The surface that this binder covered was mostly helical, with a little strand and loop alongside, and it offered both nonpolar side chains and a run of acidic ones. It belonged to a bacterial polymerase beta nucleotidyltransferase domain-containing protein.

Here is the target sequence, which may be one domain of that protein: MDSLVAGYLDQAMPGLLAVYRFGSLGTSGERKESDIDLAFLPEAPVSNVTRWNLAQELASTLGMDVDLVDLRQATTVMRMQVVAHGTRIFSADDVRIDTFEDMVFSAYARLNEERREILNDIHSRGCVYGG

And here is the starting design, a 94-residue minibinder: SRMLAAGYTLAIKFFLQKELNKGKPTKDNLEQIIRAVERFIKITDNPFIKKDLKKIRKILEKMAKDPSDPKNIEYLKKLLKIIAKVEHEFYHNN

Predicted starting complex, target first:
């Protein structure tokens, strides 16, 4: 399954850098409602129409619902979820993909550090806020 | 940089917690974590953090040789304590 998905996406998208599978399908856990969660890293922007069409073509080929996430458009939190919890099933260049992951790690840490600084300021000044 | 090191710390914490929650670590997942730890070792300049990361790598390598060993659950808990120590070093100011 992973090889078929990677091959299809690589053929359909010139300059595809990476594909990750995330979520529960490839684990020993219970398969969620036939969805396959995939994320890809394109070299150049991909239109939402192209992404939608590829997801539908994969769904037809696999007989399963496919969620296809573009990592160039995803939020920092989603990117971190994919790279930290997913499996890299395709890589055009491991060094370039490690560089992307480093960027994601740094961005996520910045968000987390900003939250930590806010919480520390609240405790240090004796201010109490809900949440 | 400091942000990159903090990011690796969070990623490895996520990896370890997910393996612990599953209750059955797999060789493939353990090797994924080892790869991330090796990259973290390569980019960190802090010798105390590097020492802790090498300890984490050594324990993970032992676990990967026998992923079904029931002792691996206790190893995961130990690894989470070590990575928490590393995390605190990035968020404490002196």
């Amino acid at each position: 399954m992973d090889s078929l998905v990677a091959g299809y996406l690589d053929q359909a998208m010139p300059g595809l850098l990476a594909v990750y599978r995330f979520g529960s399908l490839g684990t020993s856990g219970e398969r969620k409602e036939s969805d396959i969660d995939l994320a890809f890293l394109p070299e150049a922007p991909v239109s939402n129409v192209t992404r939608w069409n590829l997801a539908q073509e994969l769904a037809s080929t696999l007989g399963m619902d496919v969620d296809l996430v573009d990592l160039r458009q995803a939020t920092t939190v989603m990117r971190m979820q994919v790279v930290a919890h997913g499996t890299r099933i395709f890589s055009a260049d491991d060094v370039r993909i490690d560089t992307f992951e480093d960027m994601v790690f740094s961005a996520y840490a910045r968000l987390n550090e900003e939250r930590r600084e806010i919480l520390n300021d609240i405790h240090s000044r004796g201010c109490v806020y809900g949440g | 940089s400091r942000m990159l090191a903090a990011g690796y710390t969070l990623a490895i914490k996520f990896f370890l917690q997910k393996e612990l929650n599953k209750g059955k670590p797999t060789k493939d997942n353990l090797e994924q974590i080892i790869r991330a730890v090796e990259r973290f070792i390569k980019i960190t300049d802090n010798p105390f953090i590097k020492k802790d990361l090498k300890k984490i790598r050594k324990i993970l390598e032992k676990m990967a040789k026998d992923p079904s060993d029931p002792k691996n659950i206790e190893y995961l808990k130990k690894l989470l304590k070590i990575i928490a120590k590393v995390e605190h070093e990035f968020y404490h100011n002196n």

Every structure and outcome we will discuss was computed rather than measured, so real binding may differ. Each change was made on the best design up to that point, which I'll call the parent.

## Design 1: N21K

N21K, in the binder's first helix, scored above the starting design and was carried forward. Neither Asn21 nor the lysine held a steady contact with the target. Elsewhere, binder Tyr8 settled against target Asp102, but the contacts offered no clear explanation for the gain.

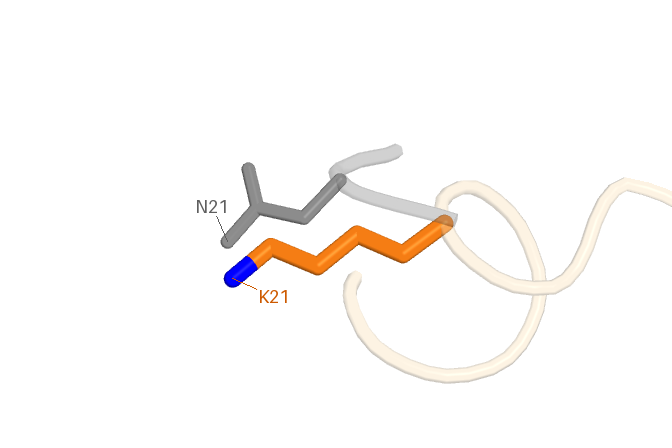
N21K is shown with the old side chain gray and the new one orange; target residues, blue in the close-ups, are too distant to appear here. In every panel, a dashed line is a polar contact in that particular model; some don't hold up in repeat predictions, and the text doesn't count them.

## Design 2: F14T

F14T, also in the first helix, badly underperformed the parent in silico and was dropped. The ring of Phe14 had rested against target Met80, Ala84, His85 and Tyr108. With threonine, the binder could not be placed reliably, presumably because a small, polar side chain could not cover that broad, largely nonpolar patch.

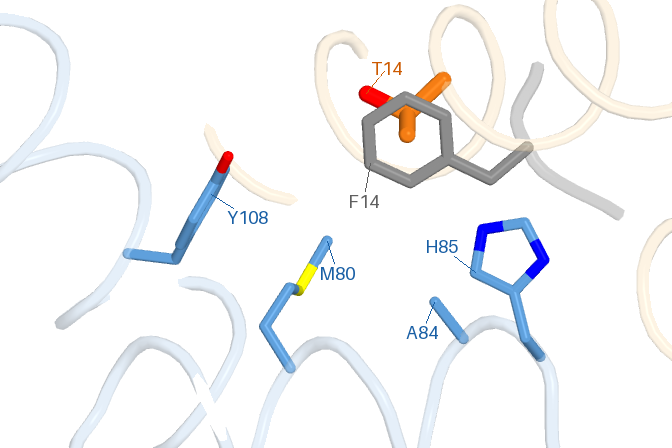
F14T is shown with target Met80, Ala84, His85 and Tyr108.

## Design 3: G7F

For G7F, the predicted effect was strongly negative, so glycine stayed. In the first helix, Gly7 had just grazed target Met80, Phe105 and Ala109, and phenylalanine left no convincing bound arrangement. The helix probably ran too close to the target here to admit a ring.

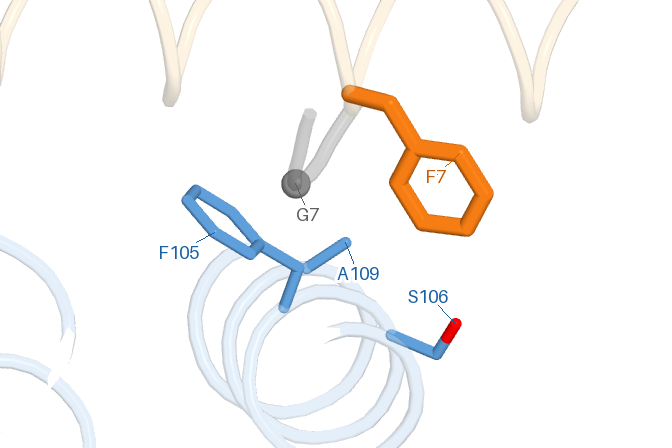
G7F appears beside target Phe105, Ser106 and Ala109.

## Design 4: G7L

G7L scored far below the parent and was set aside. Again, glycine's light contacts gave way to an uncertain placement of the binder. An aliphatic and an aromatic side chain had now fared alike, which suggested that bulk was the problem.

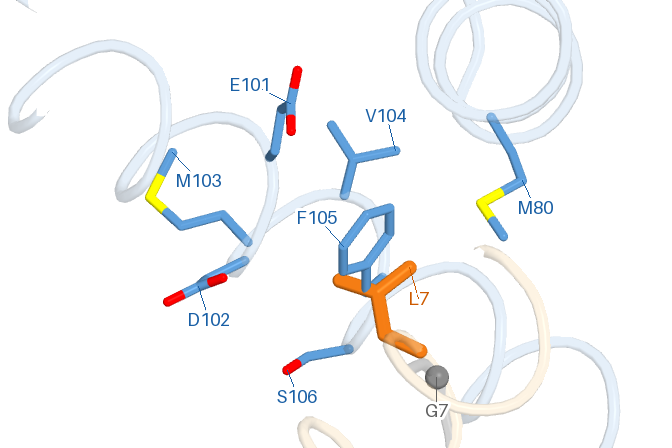
G7L is laid onto the parent's pose, with target Met80 and the stretch from Glu101 to Ser106.

## Design 5: R39N

R39N, in the second helix, was expected to reduce affinity sharply and was not kept. Although near the like-charged target Arg88, binder Arg39 had formed salt bridges with target Asp98, Glu101 and Asp102. Asparagine gave no dependable complex, likely because it lacked the charge and reach to pair with those acids.

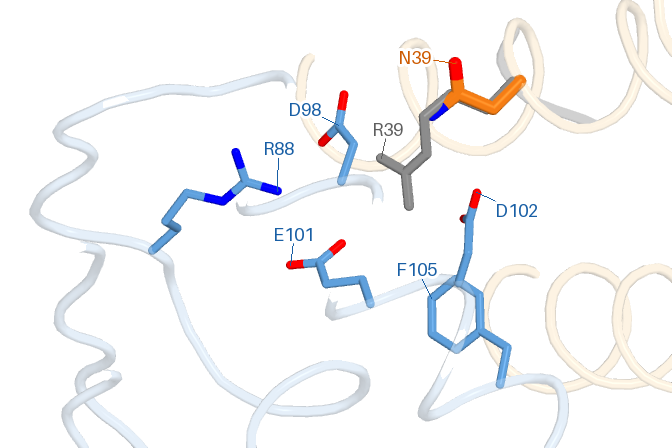
R39N is overlaid on the parent's pose, among target Arg88, Asp98, Glu101, Asp102 and Phe105.

## Design 6: K18R

K18R, back in the first helix, outperformed the parent in silico by a wide margin and was adopted. Lys18 had only brushed target His85, whereas arginine lay against it and hydrogen-bonded to the backbone of target Gly86. Its flat guanidinium group, rich in hydrogen-bond donors, plausibly suited both jobs. Meanwhile, binder Phe15 gained contact with target Phe105, and binder Arg39 lost both its proximity to target Arg88 and its salt bridge with Glu101.

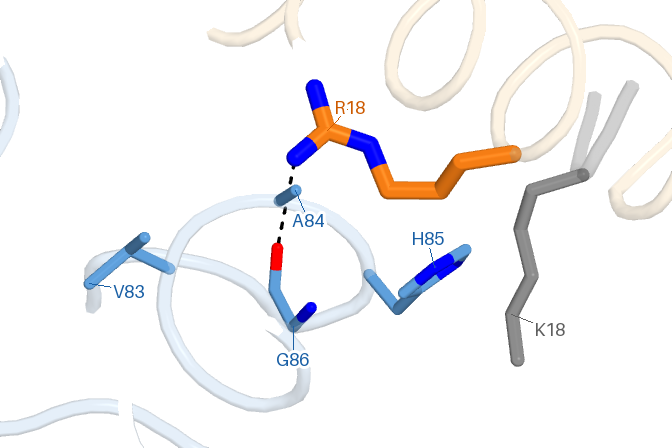
K18R is shown with target Val83, Ala84, His85 and Gly86.

## Design 7: L4I

L4I, early in the first helix, had a large negative predicted effect, and leucine remained. Leu4 had leaned on target Asp102, while isoleucine merely skimmed target Ser106. These side chains are isomers, so the likely issue was shape, with isoleucine branching closer to the backbone.

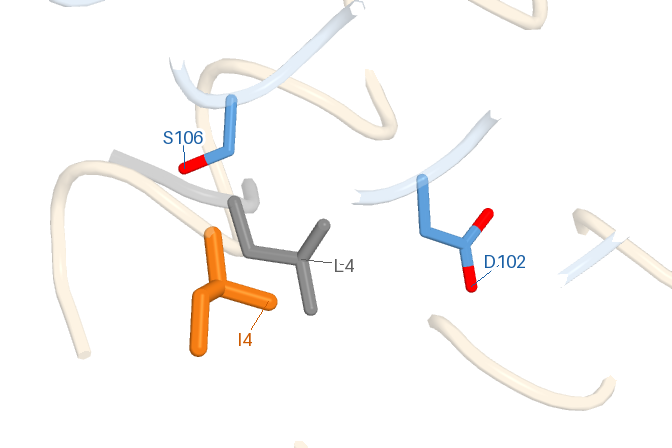
L4I appears with target Asp102 and Ser106.

## Design 8: Y8L

Y8L, one turn along, was expected to enhance affinity, and this design became the parent. Tyr8 had contacted target Asp102 and Phe105, with a hydrogen bond to the aspartate. Leucine kept only the packing against Phe105. Perhaps that nonpolar contact was what counted, since an interface hydrogen bond does not always repay the cost of displacing water.

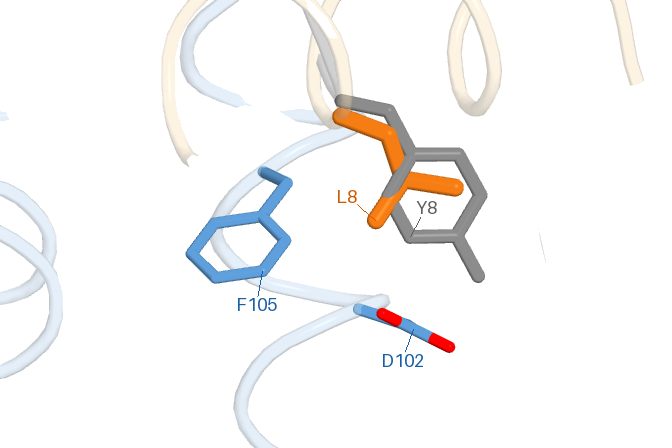
Y8L is shown beside target Asp102 and Phe105.

## Design 9: F15D

With F15D, the design scored far below the parent and was discarded. From the first helix, Phe15 had pressed against target Ala84 and Phe105. Aspartate left the binding mode unresolved, probably because it both removed the ring and brought a charge to a nonpolar surface.

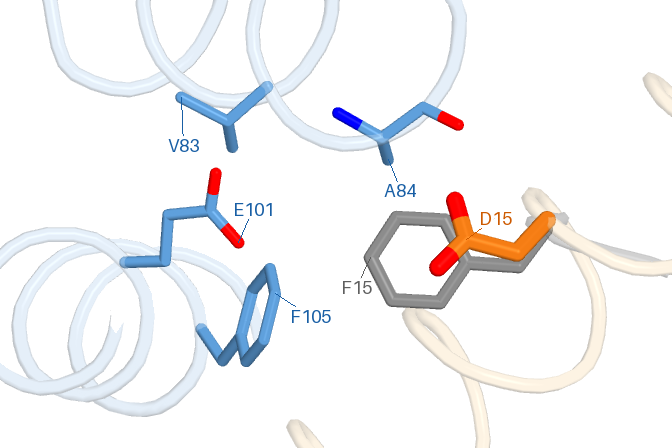
F15D is laid onto the parent's pose, with target Val83, Ala84, Glu101 and Phe105.

## Design 10: R35M

R35M, in the second helix, underperformed severely in silico, so arginine stayed. Arg35 had sat near target Arg88 and made salt bridges with target Asp94 and Asp98. Methionine held no lasting contact, which pointed to the value of the charge. Binder Met3 also lost its contact with target Ala109, and binder Gln32 its hydrogen bond to target Glu101.

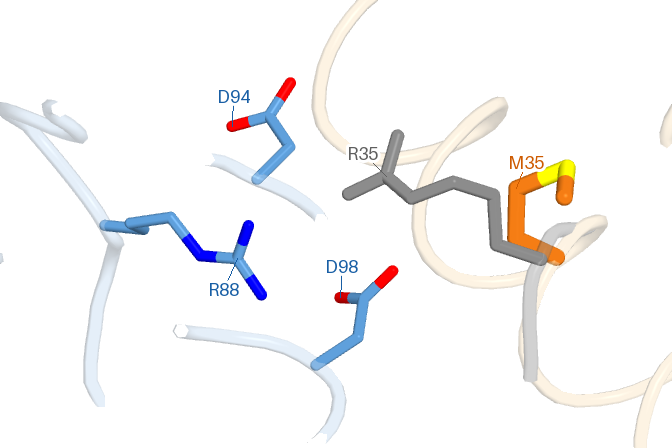
R35M appears with target Arg88, Asp94 and Asp98.

## Design 11: K21N

K21N, which restored the starting residue, scored about level with the parent, and lysine was retained. Lys21 had by now come into faint contact with target Ser24, while asparagine had no consistent partner. Lysine's earlier advantage therefore did not reappear in this background, and the contacts did not say why.

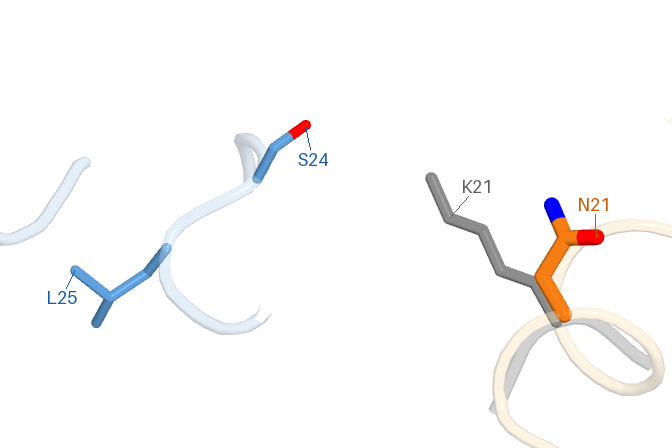
K21N is shown near target Ser24 and Leu25.

## Design 12: R39P

The predicted effect of R39P was heavily negative, and the parent stood. Arg39 had lain along target Asp98 and Asp102, forming salt bridges with both. With proline, no trustworthy complex emerged. It removed the charge and may also have distorted the second helix.

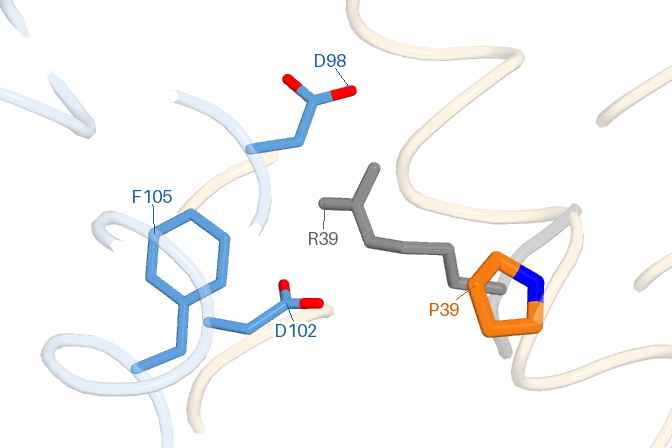
R39P is overlaid on the parent's pose, with target Asp98, Asp102 and Phe105.

## Design 13: R39G

R39G scored far below the parent and was rejected. Without arginine's salt bridges, the binder again had no well-defined position. Glycine can loosen a helix, but asparagine, proline and glycine all lacked the long, positive side chain, which seemed the simplest shared explanation.

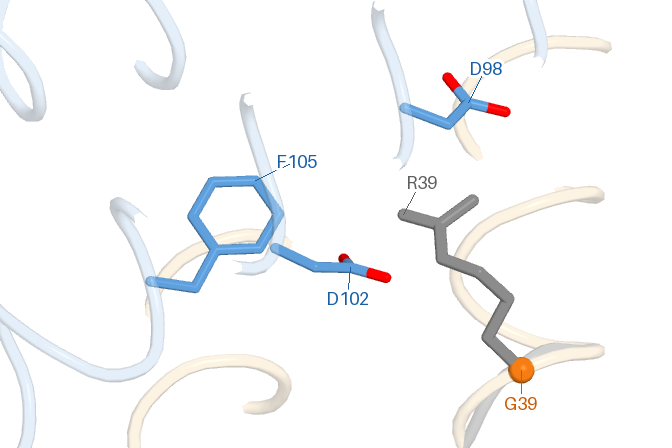
R39G is laid onto the parent's pose, beside target Asp98, Asp102 and Phe105.

## Design 14: L4S

L4S was expected to reduce affinity and was left behind. Leucine's packing against target Asp102 became a glancing contact with target Ser106. Binder Met3 gained a backbone hydrogen bond to Ser106, and binder Leu10 traded target Tyr108 for Ala109. Binder Leu8 and Phe15 also lost their contacts with target Phe105 and Ala84, respectively, suggesting a shift of the first helix. Why serine cost less than isoleucine remained unclear.

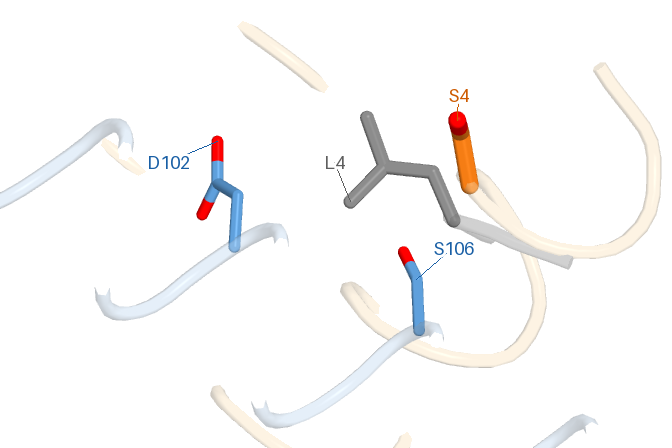
L4S is shown with target Asp102 and Ser106.

## Design 15: R35S

R35S underperformed the parent in silico and was not carried forward. The salt bridges to target Asp94 and Asp98 gave way to a marginal contact with Asp98, and binder Gln32 again lost its hydrogen bond to target Glu101. Lost charge could account for both substitutions here, though not for serine's smaller penalty.

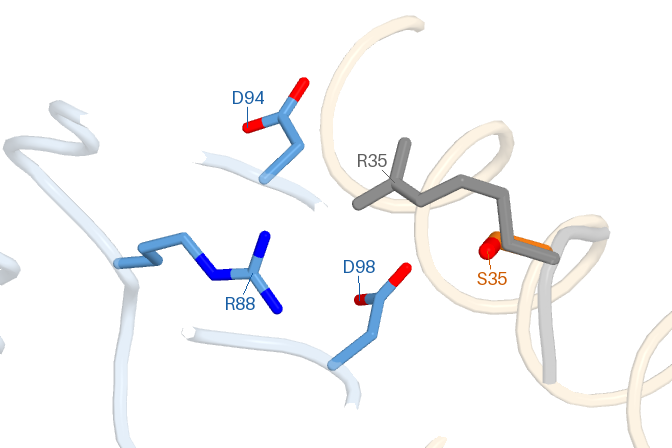
R35S appears among target Arg88, Asp94 and Asp98.

## Design 16: Q32R

For Q32R, in the second helix, the predicted effect was negative, so glutamine stayed. Arginine replaced the hydrogen bond to target Glu101 with a salt bridge and hydrogen-bonded to the backbone of target Val83, but it also approached target Arg88. Binder Met3, Leu8, Leu10 and Phe15 rearranged their contacts as they had with L4S. Repulsion and lost packing may have outweighed the new bonds.

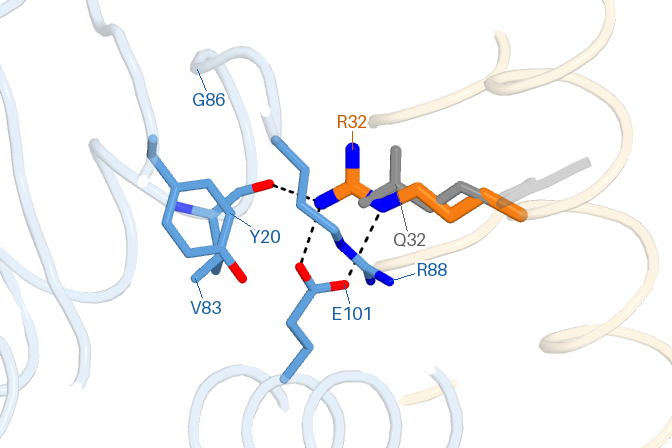
Q32R is shown with target Tyr20, Val83, Gly86, Arg88 and Glu101.

## The best design and its lessons

The best design combined N21K, K18R and Y8L. It scored far above the start, and its interface was predicted with confidence.

Here is its sequence: SRMLAAGLTLAIKFFLQRELKKGKPTKDNLEQIIRAVERFIKITDNPFIKKDLKKIRKILEKMAKDPSDPKNIEYLKKLLKIIAKVEHEFYHNN

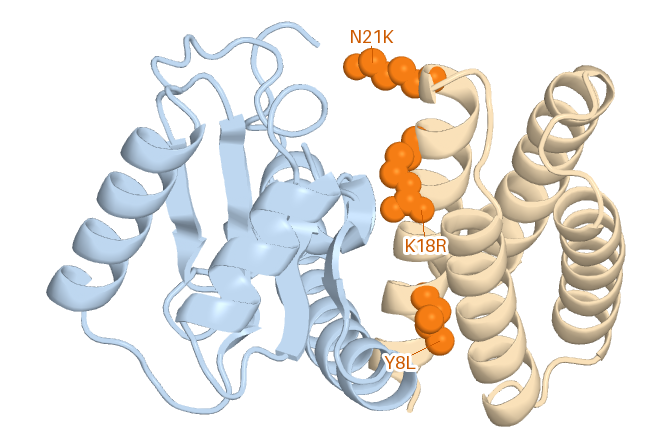
The whole final complex is shown with the target pale blue, the binder pale orange, and the side chains from Y8L, K18R and N21K as orange spheres.

So what did this target want from a binder? On the first helix, the predictions favored a nonpolar face, with Phe14 and Phe15 covering the patch around target Met80, Ala84 and Phe105, leucines at positions 4 and 8, and glycine leaving room at 7. Binder Met3, Leu10 and Ala11 also lined that face, though they were never varied. Arginine was preferred at 18, where it reached the backbone of target Gly86, while the case for lysine at 21 was mixed.

On the second helix, the predictions favored arginines at 35 and 39, facing target Asp94, Asp98 and Asp102, and a neutral glutamine at 32 for target Glu101. They argued against bulk at 7, isoleucine or serine at 4, small polar or charged replacements for the rings at 14 and 15, loss of the charge at 35 or 39, and an extra arginine at 32 beside target Arg88.